Substitutions in a minibinder against bacterial GDP-mannose 6-dehydrogenase

The binder covered a largely hydrophobic surface of bacterial GDP-mannose 6-dehydrogenase, formed by a helix and neighbouring strands and bordered by charged residues. The starting design, 70 residues in three helices, laid its second and third helices across this patch. All structures and outcomes here were computed predictions, and none was measured at the bench.

Target sequence: MKRKICVIGLGYVGLPLARLFSTKFETVGFDMNQARVDALMAGHDATFEVSDELLQDAIRNHDFICTTDLKKVEDCNFYVVAVPTPVDENNRPDLKPLWGASETVGKVISKGDIVVYESTVYPGVTEEECLPVVEKVSGLKFNKEFWKIFITTLLASSSEDKVKMR

Starting binder sequence: SSEERSERVLRKFSEFLERKLKEFKNAESKEDKLKVLVEIFRKFVKEIETSSKEELEAMIDMLAEFSKEL

Predicted starting complex, target first:
Amino acid sequence: MKRKICVIGLGYVGLPLARLFSTKFETVGFDMNQARVDALMAGHDATFEVSDELLQDAIRNHDFICTTDLKKVEDCNFYVVAVPTPVDENNRPDLKPLWGASETVGKVISKGDIVVYESTVYPGVTEEECLPVVEKVSGLKFNKEFWKIFITTLLASSSEDKVKMR
Amino acid sequence: SSEERSERVLRKFSEFLERKLKEFKNAESKEDKLKVLVEIFRKFVKEIETSSKEELEAMIDMLAEFSKEL
Repeated sequence: MKRKICVIGLGYVGLPLARLFSTKFETVGFDMNQARVDALMAGHDATFEVSDELLQDAIRNHDFICTTDLKKVEDCNFYVVAVPTPVDENNRPDLKPLWGASETVGKVISKGDIVVYESTVYPGVTEEECLPVVEKVSGLKFNKEFWKIFITTLLASSSEDKVKMR
Repeated sequence: SSEERSERVLRKFSEFLERKLKEFKNAESKEDKLKVLVEIFRKFVKEIETSSKEELEAMIDMLAEFSKEL
């Protein structure tokens, strides 16, 4: 199957991933922040995670695009959610970015597509907070019509398997 | 020869995928199966610039097939 990749969230995690994917795959970067998208398409990453040279190379030589327009995302079939998961003053994760990204995925996901969640939150977040949003917005059923790969739970335990997922 | 080196690289990559298939099939828990998926995805990201498109597509396809079995 030919993969077309969409990276949702173009912050310090998502943009480097999207640039890397663009070297080998047709890749679209999606972010809701129009000013962020405009700066990236002008060839500059204000977070300095991707050099101007690498970003401009991706745009010019690999047809990498960043967009706020879901019409440009609709033909993708492999979604990587890389939005931040900040914590509040009580070390509780703020799930609003994940909810928003899941709503975005739900608007464009089609049967047979895959969504990957690349975030560091507690185990079960994807199943409890993200997939219901995708199902509701898309009308599709998880494990029947689309599938997920969730890395967030596995990355949360990445330092050692001694920290068991219970 | 360069052809022989290229064939050795392809064989090592195929051996990686075959090993992960065995680990996934032999894993007895959902957690252990998920660890296999993480290892494949980490290799995919880490080696994206040095791998061929065909190798990368095979890793994505394996991730997709394994996720359907969870």

Each step was made on, and compared with, the parent sequence, meaning the best design up to that point. Substituted residues are always the binder's.

Step 1. E54->D and E57->D shortened two acidic side chains in helix 3. E54 had no lasting contact with the target, while E57 lay against target F25. The variant was predicted to bind more tightly and became the parent sequence. D54 remained free and D57 only grazed F25. A shorter acid may sit more comfortably beside that ring, but the contacts offered no clear explanation.

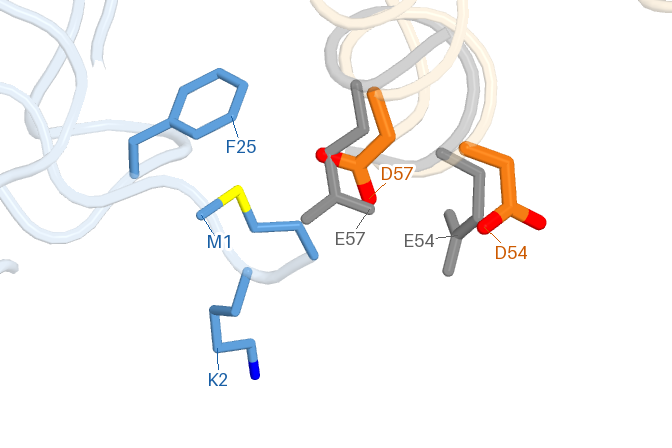
E57->D and E54->D near target M1, K2 and F25, with old side chains in gray, new ones in orange and target residues in blue. These views use one predicted model apiece and draw its polar contacts as dashes; the text counts only contacts that most of the models share.

Step 2. In helix 2, L37->F replaced a leucine touching target I149. E49->W replaced a glutamate that formed a salt bridge with target R19, touched L20 and made a backbone hydrogen bond to K24. Predicted affinity was lower, and both were discarded. F37 met target F150 and W49 met L20 and M165, but the salt bridge and hydrogen bond were gone. The added bulk may not have repaid those polar losses.

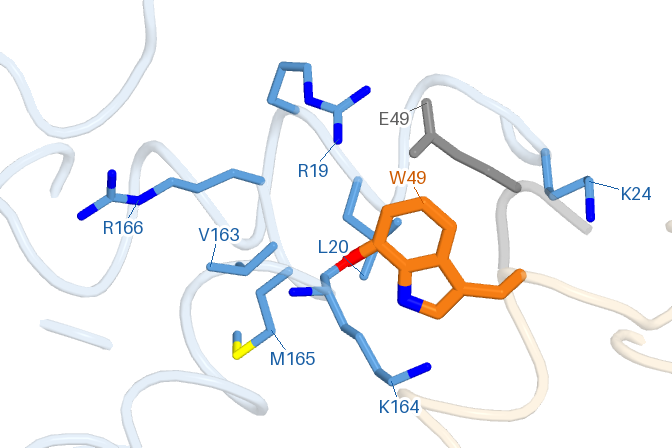
E49->W with target R19, L20, K24 and M165.

Step 3. K30->E, L34->N and I48->V all fell in helix 2. K30 had no regular partner, L34 touched target F150, and I48 rested against target L20, F21, K24 and F25. This combination outperformed the parent sequence in silico and replaced it. V48 gave up F25 but kept the rest, including its backbone hydrogen bond to K24, while E30 and N34 brushed target P123. Binder D57 now reached target M1 and K2 and hydrogen-bonded to the R3 backbone. The smaller valine may have let the binder settle closer, though no substitution was tested alone.

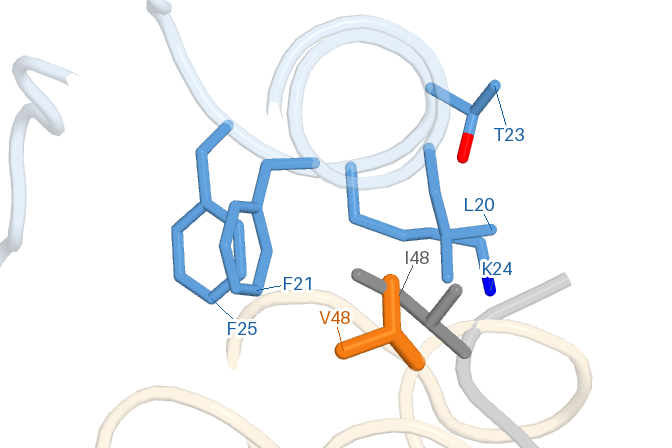
I48->V among target L20, F21, K24 and F25.

Step 4. R42->K changed a helix 2 residue with no persistent target contact. S51->L changed a loop residue joined to target K24 by a backbone hydrogen bond. The pair was predicted to bind more weakly and was dropped. K42 reached target L154 and L51 kept the bond, but binder D57 lost target M1 and K2. Leucine may have suited the turn between the helices less well than serine.

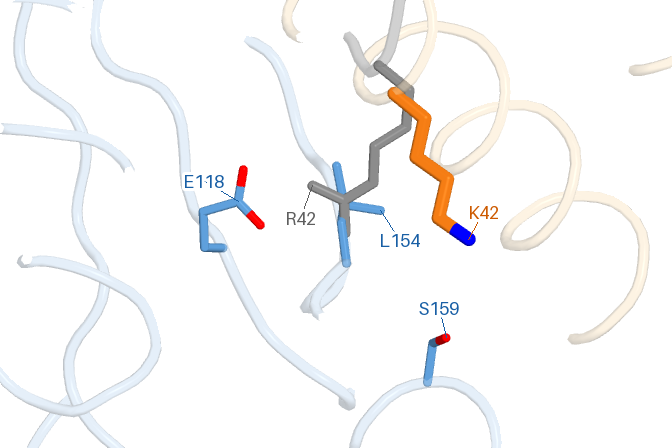
R42->K near target E118, L154 and S159.

Step 5. F41->L and F44->L removed rings from helix 2 that touched target V116 and E118, and target F21, respectively. I60->E put a charge in helix 3 where isoleucine met target R3, F25 and F78. Predicted affinity was far lower, so the parent sequence stayed. The variant could not be placed reliably on the target. Shrinking the rings and pushing an acid against phenylalanines could each have undermined the hydrophobic centre.

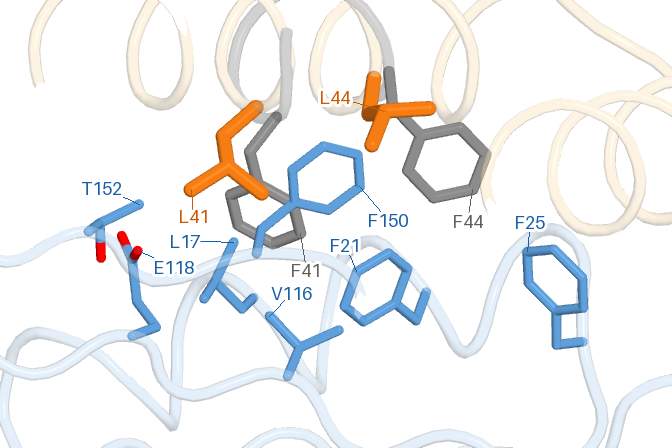
F41->L and F44->L, overlaid on the parent sequence's pose, with target L17, F21, F25 and V116.

Step 6. V48->M lengthened the residue beside target L20, F21 and K24. In helix 3, L56->Y enlarged one against target K24 and F25, and K68->F replaced a lysine lying on target W147. The variant underperformed by a wide margin in silico and was rejected. The binder shifted position: M48 reached F25 and Y56 hydrogen-bonded to the K24 backbone, but the backbone bonds from binder positions 48 and 51 to K24 disappeared. F68 found no partner. Crowding around K24 and F25 was a plausible cause.

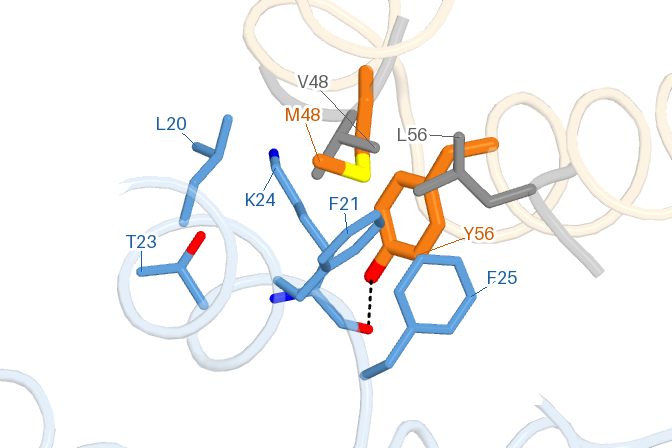
V48->M and L56->Y around target L20, F21, K24 and F25.

Step 7. D61->E and S67->W altered helix 3. D61 had a salt bridge with target R3 and a hydrogen bond to the M1 backbone, and S67 bonded to the target K148 backbone. Predicted affinity was about the same, and neither was kept. W67 spread over target F142, W147, K148 and I149 and added a hydrogen bond to N143. E61 held R3 but lost M1, and binder L37, K53 and D57 also shed contacts, perhaps cancelling the gain.

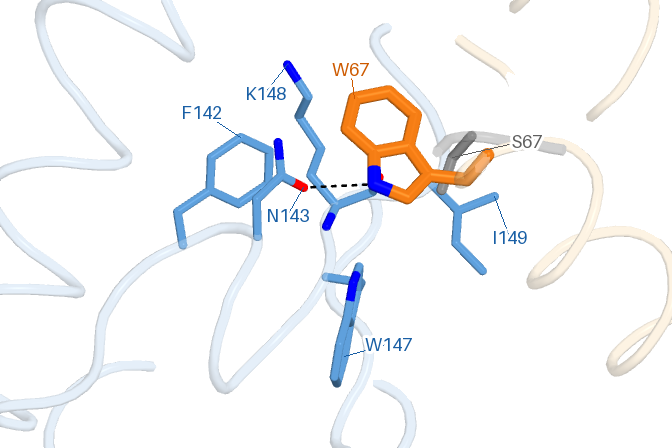
S67->W against target F142, N143, W147, K148 and I149.

Step 8. K53->L and L56->Y came near the start of helix 3, where K53 touched target K2 and F25, and L56 touched K24 and F25. The variant was predicted to bind much more weakly and was set aside. No dependable binding position emerged. Tyrosine at 56 had now appeared in two steep declines, suggesting too little room for a ring, although it was never isolated.

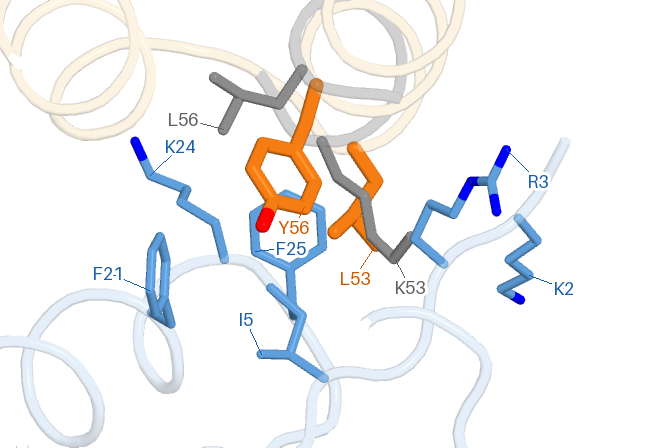
L56->Y and K53->L, overlaid on the parent sequence's pose, with target K2, K24 and F25.

Step 9. K35->V replaced a helix 2 lysine that grazed target L154, and S67->Q replaced the serine bonded to the target K148 backbone. The variant performed about equally in silico, leaving the parent sequence in place. V35 made no lasting contact, and Q67 leaned on K148 without the hydrogen bond. Both positions appeared peripheral.

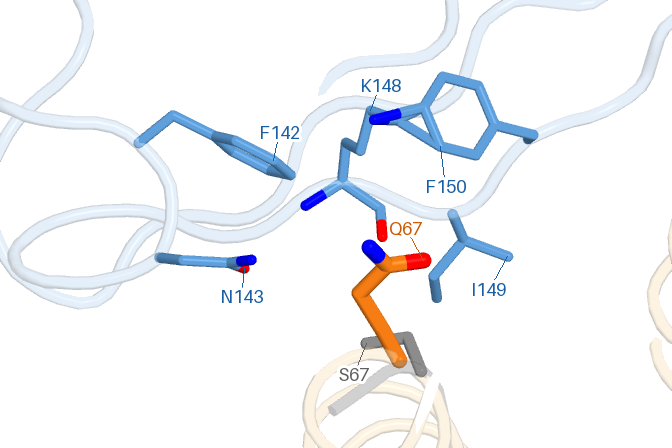
S67->Q near target N143, K148 and I149.

Step 10. F41->W enlarged the ring touching target V116 and E118, and L70->V changed the last binder residue, which had no regular partner. Predicted affinity was higher, and both were carried forward. W41 reached target F21, F78, V80, V116 and I151, spanning the helix and the strands, while V70 stayed clear. Better filling of this hydrophobic hollow was the likely reason, consistent with the decline when leucine was among the substitutions in step 5.

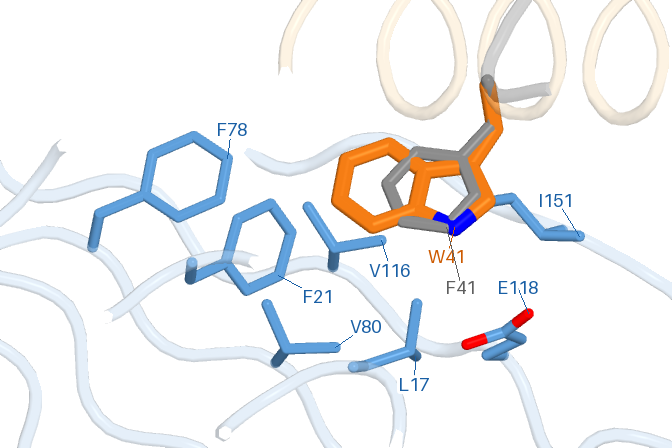
F41->W among target F21, F78, V80, V116 and I151.

Step 11. L37->V trimmed a residue in light contact with target F150 and I151, and K53->R changed one resting on target F25. The variant was predicted to bind about as tightly and was not adopted. V37 skimmed target I149 and F150, while R53 kept F25 and hydrogen-bonded to the R3 backbone. Such an exposed bond may gain little over bonding to water.

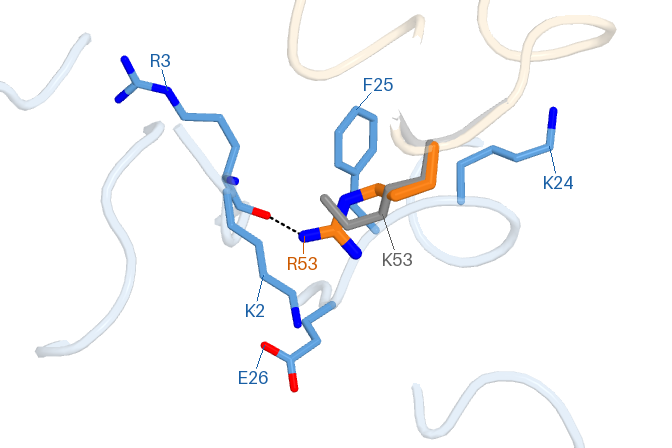
K53->R near target R3, K24 and F25.

Step 12. K35->N changed a residue then free of the target, and L63->F changed a helix 3 leucine against target I149. Predicted affinity hardly moved, so the parent sequence stood. N35 brushed target L154, and F63 added F78 to the I149 contact. There seemed to be room for a ring here, but no need for one.

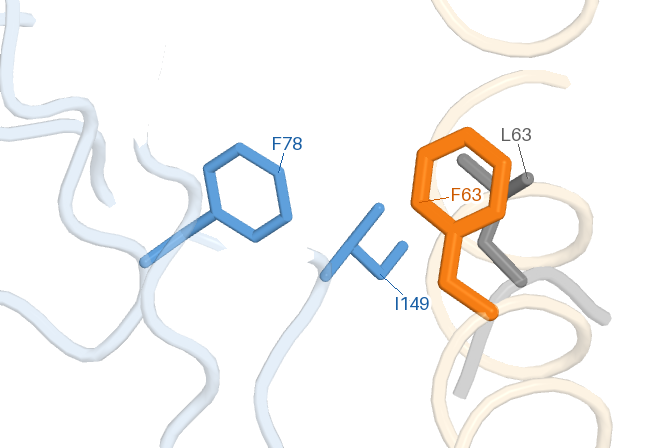
L63->F beside target F78 and I149.

Step 13. N34->D, K53->R and I60->M were combined. N34 touched target P123 and T152, K53 touched F25, and I60 touched R3, F25 and F78. The variant underperformed in silico and was discarded. D34 lost P123, R53 bonded to the target K24 backbone, and M60 kept the same neighbours. However, binder D57 lost its hold on target M1 and R3, and binder D61 lost its R3 salt bridge. Since K53->R had been tolerated in step 11, the other substitutions were likelier causes.

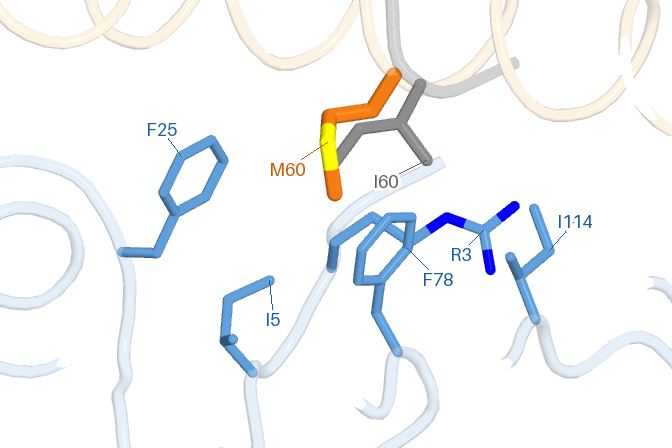
I60->M with target R3, F25 and F78.

Step 14. K35->E reversed the charge of a residue without a target partner, and L37->V again shortened the leucine grazing target F150 and I151. Predicted affinity was essentially unchanged, and neither was retained. E35 stayed free, while V37 sat against F150 and I151. Position 35 seemed largely indifferent to side-chain chemistry.

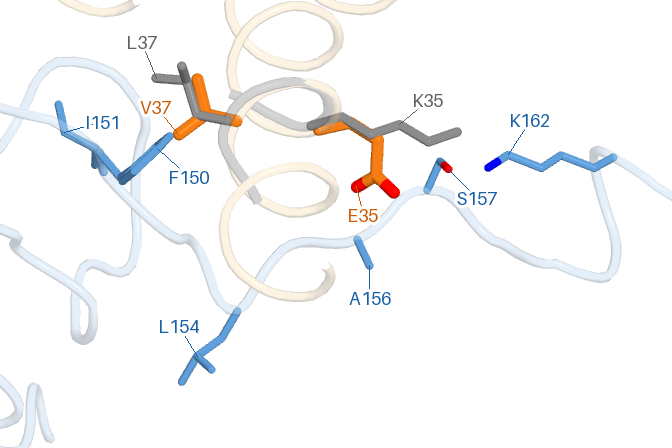
L37->V and K35->E near target F150, I151 and L154.

Step 15. E31->K, V38->I and K53->S replaced residues that grazed target P123, touched I151 and touched F25, respectively. In silico the variant was level with the parent sequence, which was kept. K31 had no partner, I38 only brushed target T152, and S53 only brushed K24. The lost contacts apparently contributed little.

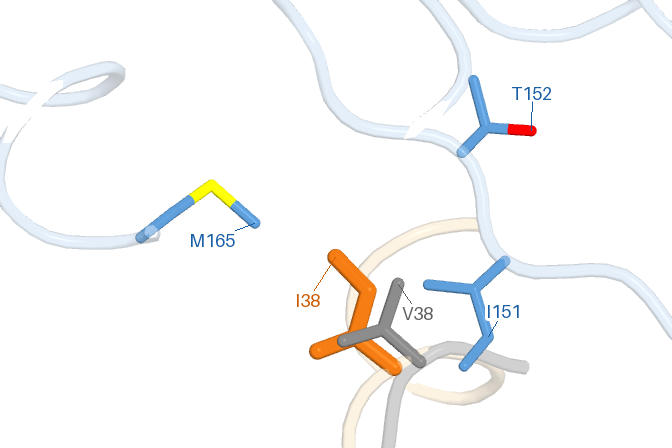
V38->I near target I151, T152 and M165.

Step 16. E18->D altered helix 1, which made no lasting target contact there, and K53->Q replaced the lysine on target F25. The pair was predicted to bind about as well and was not carried forward. D18 remained free, Q53 touched target K24 and F25, and binder N34 gained a hydrogen bond to the target T152 backbone. Position 53 did not seem to require a positive charge.

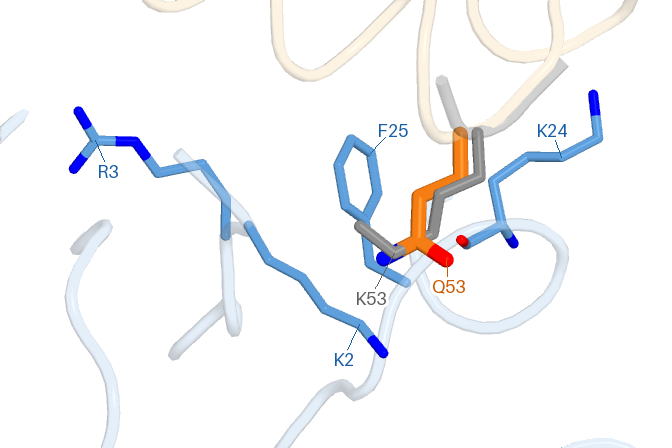
K53->Q near target K24 and F25.

Step 17. E31->V and S67->D changed residues lightly touching target P123 and target W147, K148 and I149, respectively. I60->M again replaced the isoleucine against target R3, F25 and F78. Predicted affinity was lower, and the variant was dropped. V31 still grazed P123, and D67 gained a salt bridge and a hydrogen bond with K148. M60 kept its neighbours, but binder D57 lost target M1 and R3, as in step 13. The longer methionine may have disturbed this polar edge both times, though it was never tested alone.

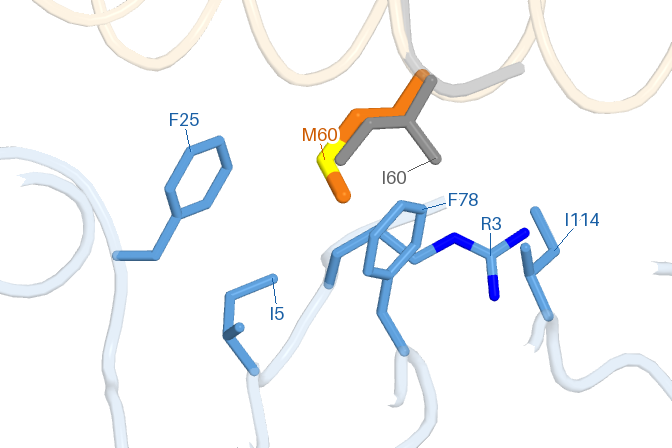
I60->M among target R3, I5, F25 and F78.

The best design was the one from step 10, carrying K30->E, L34->N, F41->W, I48->V, E54->D, E57->D and L70->V. It was predicted to bind far more tightly than the starting design, with a confidently modelled interface.

Final binder sequence: SSEERSERVLRKFSEFLERKLKEFKNAESEEDKNKVLVEIWRKFVKEVETSSKDELDAMIDMLAEFSKEV

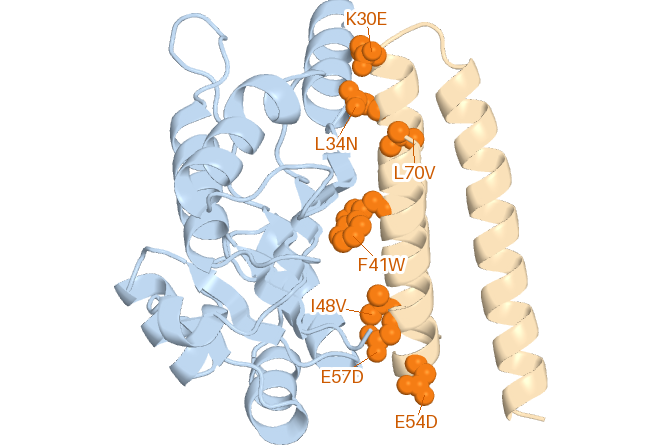
The final complex, with the target in pale blue, the binder in pale orange and side chains that differ from the start as orange spheres.

Against this target, the predictions favored a closely fitted hydrophobic centre. It consisted of a large aromatic, W41, in the hollow between target F21, F78, V80, V116 and I151, supported by binder F44 on target F21 and binder V45 on target L17. Compact aliphatic side chains were favored at binder positions 48, 56 and 60, around target L20, K24, F25 and F78. At the polar edge, the predictions favored backbone hydrogen bonds from binder V48 and S51 to target K24, and the short acids D57 and D61 beside target M1, K2 and R3.

Binder positions 35 and 67 tolerated varied side chains, and 53 accepted several polar ones, but extra contacts at these sites brought no net predicted gain. Although these changes were only seen in combination, the predictions argued against smaller side chains at 41 and 44, tryptophan at 49, leucine at 51, tyrosine at 56, and methionine or glutamate at 60. Most variants predicted to bind more weakly had loosened the hold on target K24 or the target's N-terminus, or had lost a reliable binding position altogether.